# Mutations at the interface between a nanobody and ribosomal protein uL11

Target, large ribosomal subunit protein uL11: MGDKQSISAQVTGGEASAGPPLGPALGPLGVNIMEVINKINEKTGDFKGMKVPVTVSVDTDTKEWDIEVGIPSASALILKEANITKGTGTAGTEWVADIGMDAVVKVANVKLETSYASEIKSVAKQIIGTCQCLGIKVEGKTPKEITVEVNDGKWDEKLTN

Starting nanobody: QLQLVESGGGLVQPGGSLRLSCEASGFLVSIYAIGWYRQAPGKQRELVAYILVSYFTNYADSVKGRFTISRDNAKNTVYLQMNSLRPEDTAIYYCAKLTRRSGEYEASYWGKGTPVTVSS

Co-folded model of the target and the binder:
């Protein structure tokens, strides 16, 4: 067991390469760079096309390494669910996509993986708030309208831990 | 209507392998954490493994290195590959939909279970 060195980078999911920044950062550590890159691409395949934070930890004595995949931003996750690449430039007046409550639940559950105290309903409301900024409707309704329904308990079958 | 249906259990000799399947209806396995539990006769049900929406996995210490959990979103199915089986792995295996509460995962919905017996 030796000292661990950590390299953090943003990668496009499934598309990490041996070029900068990973190759130059990993080279001095003496690990098999292509094995690391292949493992990153395996672990980030579900986030293909979006920026994902990754951290590679290397034991400098044994050359053993491990990869931690972070959670993309709520905006990135929502845009992926909506199958669009960017939101509106005119939030509140222009709507560019519509997602279902299952997509909201999916994003909420991803964010909950790093949460210790959050209820899914409160996280879901945060996700719906982000949809407002992006110009994305939920269940065919504006985020303001759907938030009222969520507060009234209409969606509790999907939003109760 | 939510439903989890386990299959793939049976009788196997020590050292053998089984692959359990858990097919979901009424919800997508891609949007919830899914776990496998087991209950041996006279014992409490215990967590075996779970897989998160982000594909991170967790295993009980007693099965690490022998069992592998995986998910096929196209088939709406979660699998438990069990290798190097031992008599103490004998139990009814349950698939469960998990929720996260106060930093811990707990089952919110259970399948009916599939029996696994490991013996000569």
């Amino acid at each position: 067991m030796g000292d661990k060195q950590s390299i953090s980078a943003q990668v496009t999911g499934g598309e990490a390469s041996a070029g900068p920044p990973l190759g130059p950062a990993l080279g001095p550590l003496g690990v098999n760079i292509m094995e690391v890159i292949n493992k990153i691409n395996e672990k980030t395949g579900d986030f293909k096309g979006m920026k994902v934070p990754v951290t590679v930890s290397v034991d400098t004595d044994t050359k053993e390494w491990d990869i931690e995949v972070g959670i993309p931003s709520a905006s990135a996750l929502i845009l992926k669910e909506a199958n669009i690449t960017k939101g509106t430039g005119t939030a509140g007046t222009e709507w560019v996509a519509d997602i279902g409550m299952d997509a909201v639940v999916k994003v909420a559950n991803v964010k909950l993986e790093t949460s210790y105290a959050s209820e899914i309903k409160s996280v879901a409301k945060q996700i719906i708030g982000t949809c407002q900024c992006l110009g994305i409707k939920v269940e065919g309704k504006t985020p303001k309208e759907i938030t009222v329904e969520v507060n009234d308990g209409k969606w509790d079958e999907k939003l109760t831990n | 209507q939510l439903q989890l249906v386990e299959s793939g259990g049976g009788l196997v000799q020590p050292g053998g392998s089984l692959r359990l399947s858990c097919e979901a209806s009424g919800f997508l396995v891609s949007i919830y954490a899914i776990g496998w539990y087991r209950q041996a006769p006279g014992k409490q049900r215990e967590l075996v493994a779970y897989i998160l929406v982000s594909y991170f996995t967790n295993y009980a210490d007693s099965v690490k290195g022998r069992f592998t959990i995986s998910r096929d979103n196209a088939k709406n199915t979660v699998y438990l590959q069990m290798n190097s089986l031992r008599p103490e792995d004998t139990a009814i295996y349950y698939c469960a939909k998990l929720t996260r509460r106060s930093g811990e995962y707990e089952a919110s919905y259970w399948g009916k279970g599939t029996p696994v017996t490991v013996s000569s």

The site centred on a helical stretch of the target from Asp102 to Thr114, flanked by Asp46, Phe47, Val69, a loop beginning at Ser115, and the C-terminal Asn161. The nanobody's first binding loop, CDR1, lay against target Val105 and Lys106. CDR2 and CDR3 converged on target Glu113, with CDR3 also reaching the C-terminus.

Residues are numbered sequentially along each chain, not by an antibody scheme, and all mutations were in the binder. All structures and binding outcomes below were computed, and none was measured.

## 1. Ile31Thr and Phe56Tyr

Ile31Thr with Phe56Tyr was predicted to be advantageous over the starting nanobody. In CDR1, the smaller threonine lost contact with target Asp102 but kept the packing on Val105 and Lys106 and the main-chain hydrogen bond to Asn109. In CDR2, Phe56 had rested on target Val69, whereas tyrosine found no stable partner. Binder Arg101 newly engaged target Ser118 and Asn161, which may have outweighed these losses. This design became the template, the best so far and the basis for further mutations.

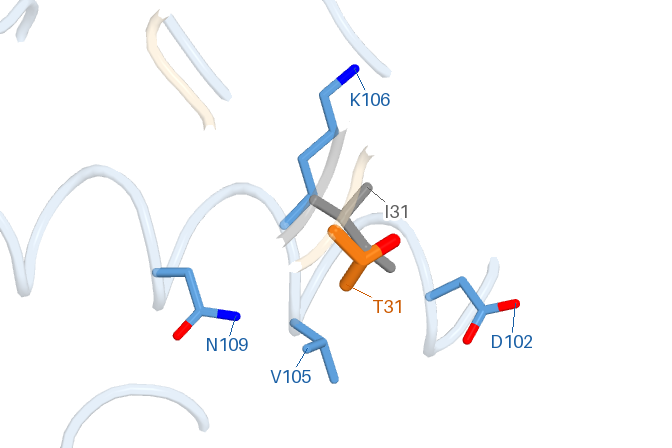
Ile31Thr beside target Asp102, Val105, Lys106 and Asn109, with the old side chain gray, the new one orange and target residues blue. Each close-up shows one of several predicted models, with close polar atoms joined by dashes; the discussion ignores those that don't recur across predictions.

## 2. Leu52Pro and Gly103Asn

Leu52Pro and Gly103Asn left the nanobody less likely to bind than the template, by the model. Leucine in CDR2 had packed against target Glu113, which proline only grazed. Asn103 in CDR3 settled against target Tyr116, but binder Arg100 and Ser102 lost hydrogen bonds to the target backbone at Leu112 and Ala117, respectively. Introducing proline or removing glycine restricts a loop's shape, so either could have been responsible.

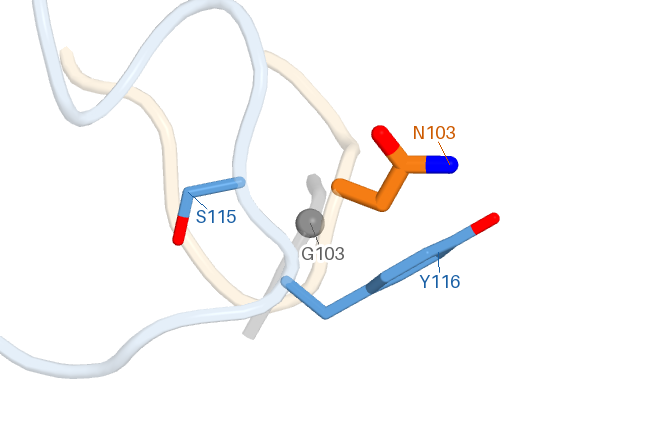
Gly103Asn with target Ser115 and Tyr116.

## 3. Tyr55His, Arg100His and Ser102Leu

The combination of Tyr55His, Arg100His and Ser102Leu was predicted to be damaging. His55 did not maintain tyrosine's contact with target Asp46. In CDR3, His100 hydrogen-bonded to the target backbone at Leu112 and Ser115 but lacked arginine's bonds to Glu113 and Asn161. Leu102 gave up serine's main-chain pairing with target Ala117, suggesting a generally looser CDR3.

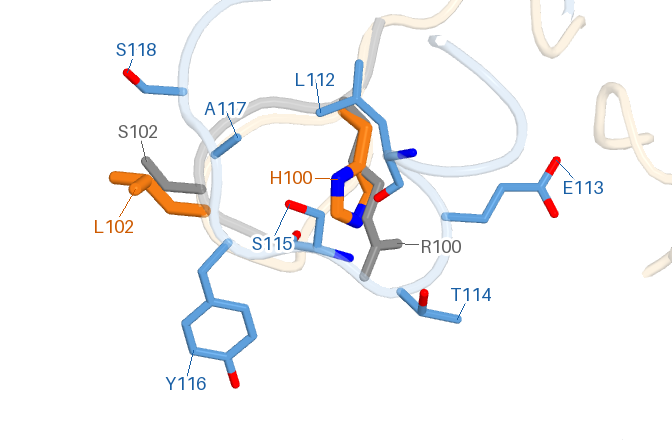
Arg100His and Ser102Leu along target residues Leu112 to Ser118.

## 4. Tyr55Gln, Arg100Gly and Tyr105Asn

With Tyr55Gln, Arg100Gly and Tyr105Asn, the model rated binding far less likely. It could not place the nanobody reliably, so no new contacts could be read. In the template, Tyr55 had leaned on target Asp46, and Arg100 had bonded to target Leu112, Glu113 and Asn161. Binder Tyr105 had only brushed the target, making the missing arginine side chain a more plausible cause, although it was not isolated.

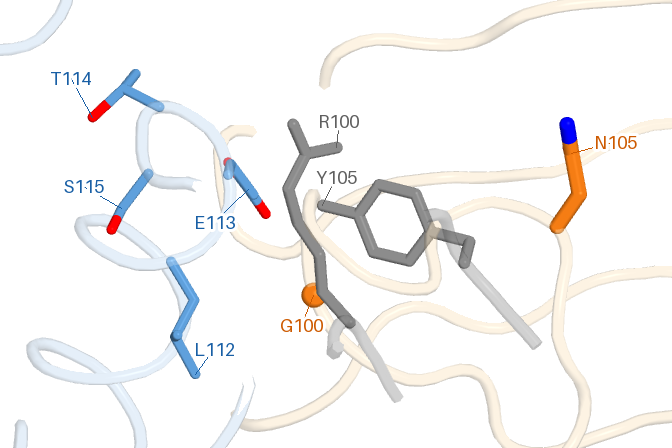
Arg100Gly and Tyr105Asn with target residues Leu112 to Ser115.

## 5. Tyr32Ser and Arg101Tyr

Tyr32Ser plus Arg101Tyr was predicted to be severely damaging. Again, no dependable binding arrangement emerged. Tyr32 in CDR1 had covered the hydrophobic target Val105, a task for which serine was probably too small. Arg101 in CDR3 had contacted target Ser118 and Asn161, and a rigid ring may have been unable to follow its flexible path.

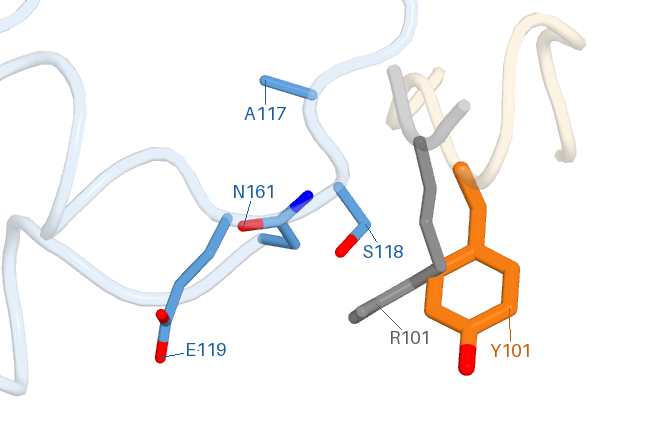
Arg101Tyr with target Ala117, Ser118, Glu119 and Asn161.

## 6. Tyr56Arg, Ser102Gly and Tyr105Trp

A design carrying Tyr56Arg, Ser102Gly and Tyr105Trp was more likely to bind, by the model. Where tyrosine had made no lasting contact, Arg56 hydrogen-bonded to the backbone of target Val69 and lay against Ile71. Arginine's length and hydrogen-bond donors suit an exposed backbone carbonyl. Gly102 preserved the main-chain pairing with target Ala117, and the larger Trp105 ring packed on target Glu113. The individual contributions were unresolved, and all three mutations entered the template.

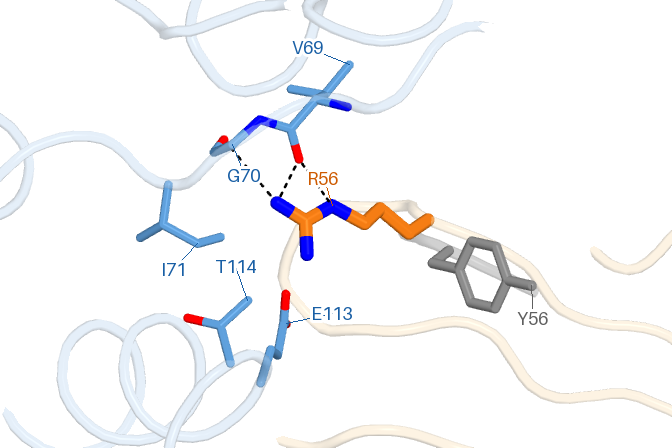
Tyr56Arg with target Val69, Gly70, Ile71, Glu113 and Thr114.

## 7. Arg100Met and Trp105His

On the new template, Arg100Met with Trp105His was predicted to be damaging. Methionine is long like arginine, but its side chain cannot donate hydrogen bonds, and it merely skimmed target Leu112 and Glu113. His105 lost tryptophan's packing on target Glu113, and binder Gly102 no longer paired with target Ala117. Length alone appeared insufficient at position 100.

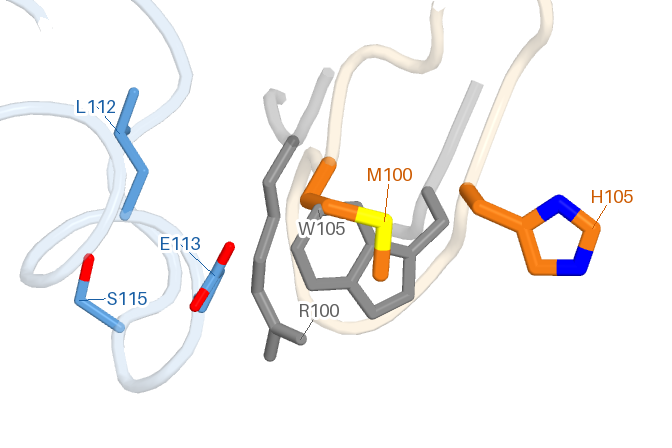
Arg100Met and Trp105His with target Leu112, Glu113 and Ser115.

## 8. Arg56Glu and Trp105Tyr

Arg56Glu and Trp105Tyr together lowered the modelled likelihood of binding. Glutamate kept neither arginine's hydrogen bond to target Val69 nor its contact with Ile71, consistent with a carboxylate having no hydrogen to offer a carbonyl. The smaller Tyr105 made only marginal contact with target Glu113.

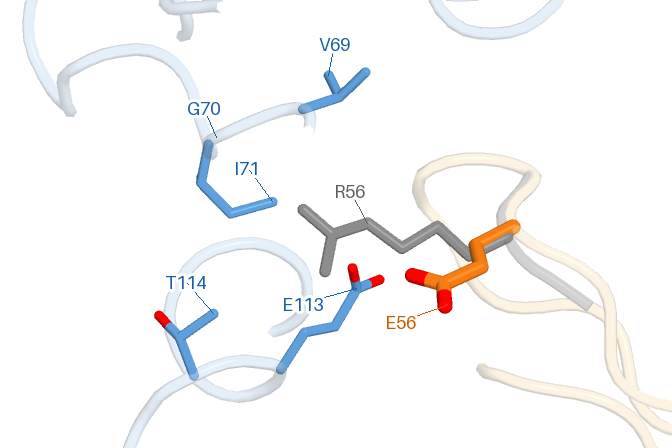
Arg56Glu with target Val69, Gly70 and Ile71.

## 9. Tyr55Gly, Arg56Lys and Gly102Arg

The prediction for Tyr55Gly, Arg56Lys and Gly102Arg was that they were damaging. Gly55 retained little of tyrosine's contact with target Asp46. Lys56 kept the positive charge but held neither target Val69 nor Ile71, suggesting that arginine's reach and geometry mattered. Arg102 traded the main-chain bond with target Ala117 for packing on Tyr116, while binder Arg100 stopped packing against target Leu112.

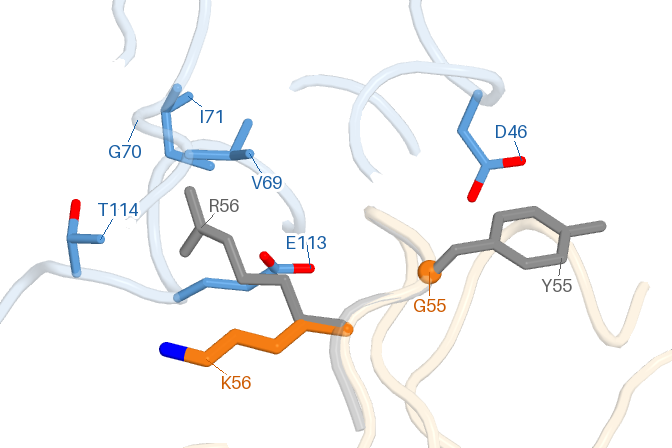
Arg56Lys and Tyr55Gly with target Asp46, Val69 and Ile71.

## 10. Ser30Trp, Ser54Tyr and Ser108His

Ser30Trp, Ser54Tyr and Ser108His were predicted to be tolerated, with no clear change, and the template was retained. Trp30 in CDR1 made fuller contact with target Lys106, whereas His108 lost serine's faint contact with target Asn161. Ser54 had hydrogen-bonded to target Glu113 through both side chain and backbone. Tyrosine instead bonded to target Glu81 and spread from Phe47 across Leu77, Lys80, Lys106 and Val110.

Binder Leu52 and Val53 also lost interactions with target Glu113, and binder Arg56 lost its bond to target Val69. The added packing seemed only to offset these losses.

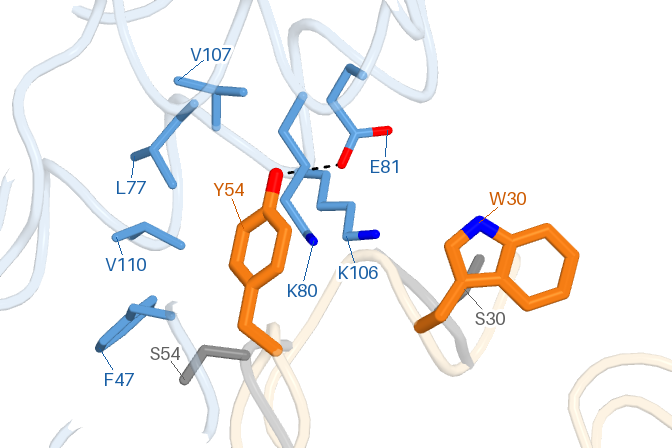
Ser54Tyr and Ser30Trp with target Phe47, Leu77, Lys80, Glu81, Lys106 and Val110, the old binder overlaid on the new pose.

## 11. Thr99Leu and Trp105Tyr

Thr99Leu with Trp105Tyr was predicted to be advantageous. Leucine in CDR3 packed on target Asn161, as threonine had, while Tyr105 only brushed target Leu112 and Glu113. Binder Arg100 gained a hydrogen bond to the backbone of target Ser115. However, binder Arg101 lost its packing on target Ser118 and a salt bridge to Glu119, and binder Gly102 lost its bond to target Ala117.

These contacts did not readily explain the gain. Because Trp105Tyr also appeared in design 8, Arg56Glu became the likelier cause of that decline. Leu99 and Tyr105 were carried into the template.

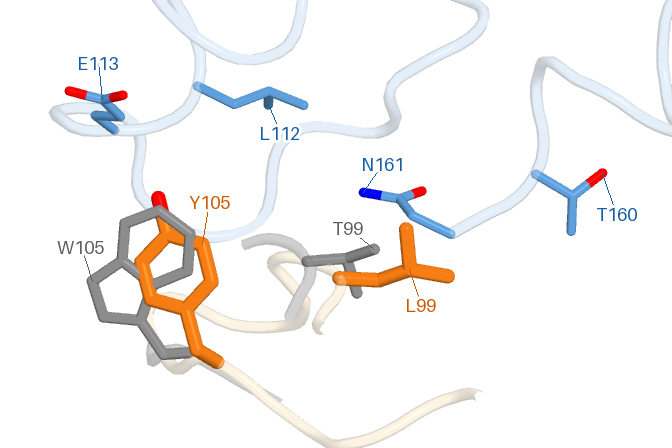
Thr99Leu and Trp105Tyr with target Leu112, Glu113, Thr160 and Asn161.

## 12. Ser54Gly and Gly102Arg

Ser54Gly and Gly102Arg made binding much less likely, by the model. Gly54 lost serine's hydrogen bonds to target Glu113 and most of its contact with Phe47. Arg102, like the glycine before it, scarcely reached target Tyr116. The contacts pointed to position 54, although Gly102Arg had also featured in the unfavorable design 9.

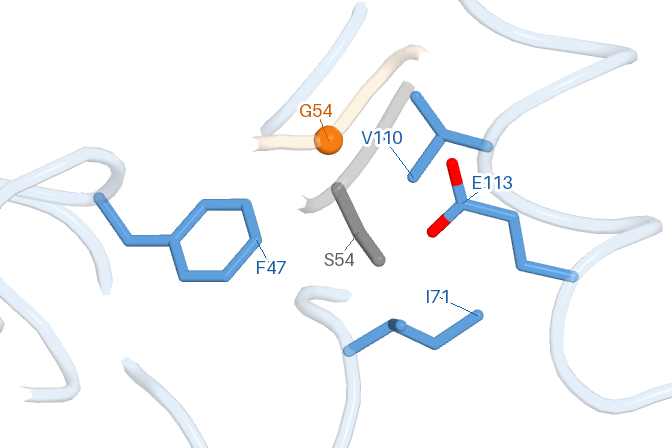
Ser54Gly with target Phe47, Ile71, Val110 and Glu113.

## 13. Tyr55Arg and Arg100Tyr

Pairing Tyr55Arg with Arg100Tyr was predicted to be highly damaging. The nanobody's position was too uncertain to assign contacts. Tyrosine probably could not reproduce arginine's bonds to the target backbone at Leu112, Glu113 and Ser115. A positive charge at position 55, where the ring had lain against the acidic target Asp46, did not rescue the design.

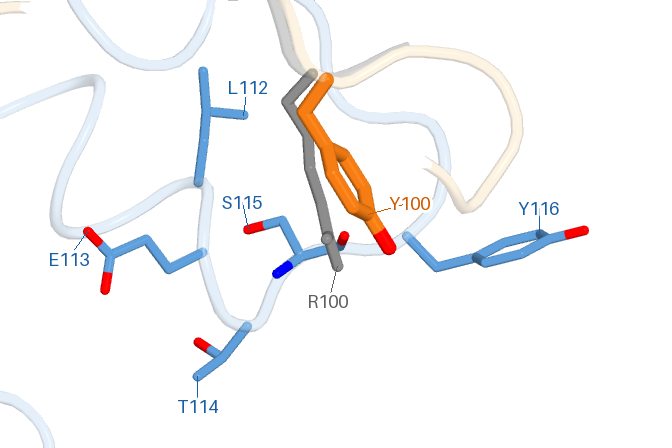
Arg100Tyr with target residues Leu112 to Tyr116, the variant overlaid on the template's pose.

## 14. Ser54Tyr, Gly102Ala and Gly103Arg

The design with Ser54Tyr, Gly102Ala and Gly103Arg was far less likely to bind, according to the model. The nanobody shifted on the target. Tyr54 again reached target Glu81, while binder residues 52 to 54 lost their hold on target Glu113. Ala102 had no persistent partner, and Arg103 touched the target only lightly. Since Ser54Tyr had been tolerated in design 10, replacing the CDR3 glycines may have made the difference, although the templates and other accompanying mutations also differed.

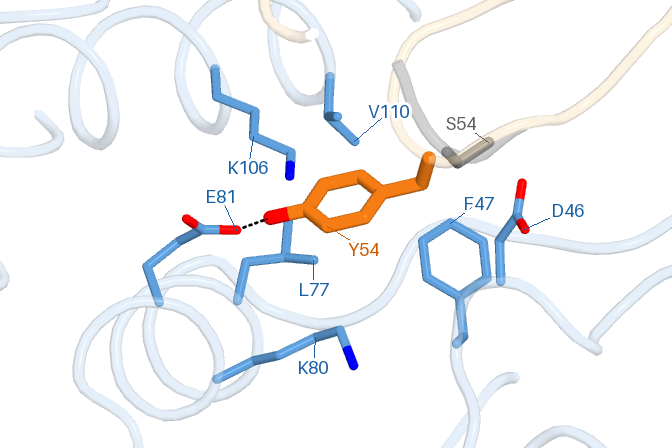
Ser54Tyr with target Asp46, Phe47, Leu77, Lys80 and Glu81, the old binder overlaid on the new pose.

## 15. Ser30Asp and Gly103Val

Ser30Asp with Gly103Val was predicted to be tolerated but essentially neutral, and was not adopted. Asp30 formed a salt bridge with target Lys106, and Val103 packed against target Tyr116, both replacing slight contacts. Binder Arg100 lost its bond to target Leu112, as in design 2, possibly cancelling these gains.

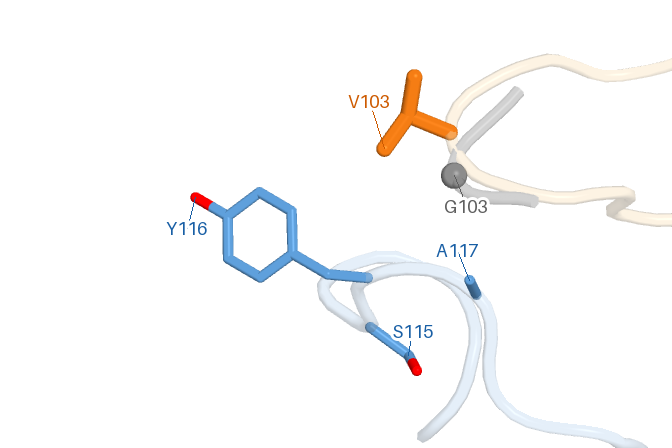
Gly103Val with target Ser115, Tyr116 and Ala117.

## Final design and interface requirements

Design 11 was the best overall, differing from the start by Ile31Thr, Phe56Arg, Thr99Leu and Ser102Gly. By the model it was far more likely to bind than the starting nanobody, although confidence in its interface was moderate.

Final sequence: QLQLVESGGGLVQPGGSLRLSCEASGFLVSTYAIGWYRQAPGKQRELVAYILVSYRTNYADSVKGRFTISRDNAKNTVYLQMNSLRPEDTAIYYCAKLLRRGGEYEASYWGKGTPVTVSS

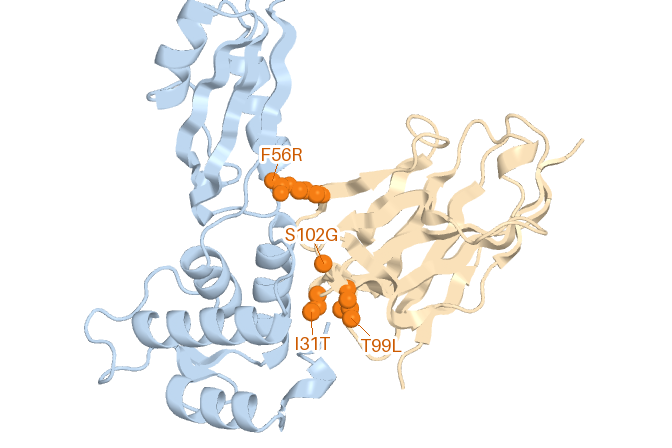
The final complex, with the target pale blue, the binder pale orange and side chains that differ from the start as orange spheres.

The predictions favored a binder that held target Glu113 and hydrogen-bonded to exposed target backbone. In CDR2, this meant hydrophobic Leu52 and Val53 beside a small hydroxyl side chain at 54, a tyrosine at 55 against target Asp46, and an arginine at 56 reaching target Val69. In CDR3, Arg100 bonded to the target backbone at Leu112, Glu113 and Ser115, while binder Leu99 and Arg101 met target Asn161. In CDR1, Thr31 and the aromatic Tyr32 covered target Val105.

Mutations were always combined, so preferences at single positions remained inferences. Binder position 30 accepted both bulky and acidic residues, but every design replacing Tyr55, Arg56 or Arg100 fared worse, as did those with anything other than glycine or serine at 102. The predictions favored keeping these residues, avoiding proline at 52 and glycine at 54, and not trading hydrogen bonds around target Glu113 for extra packing.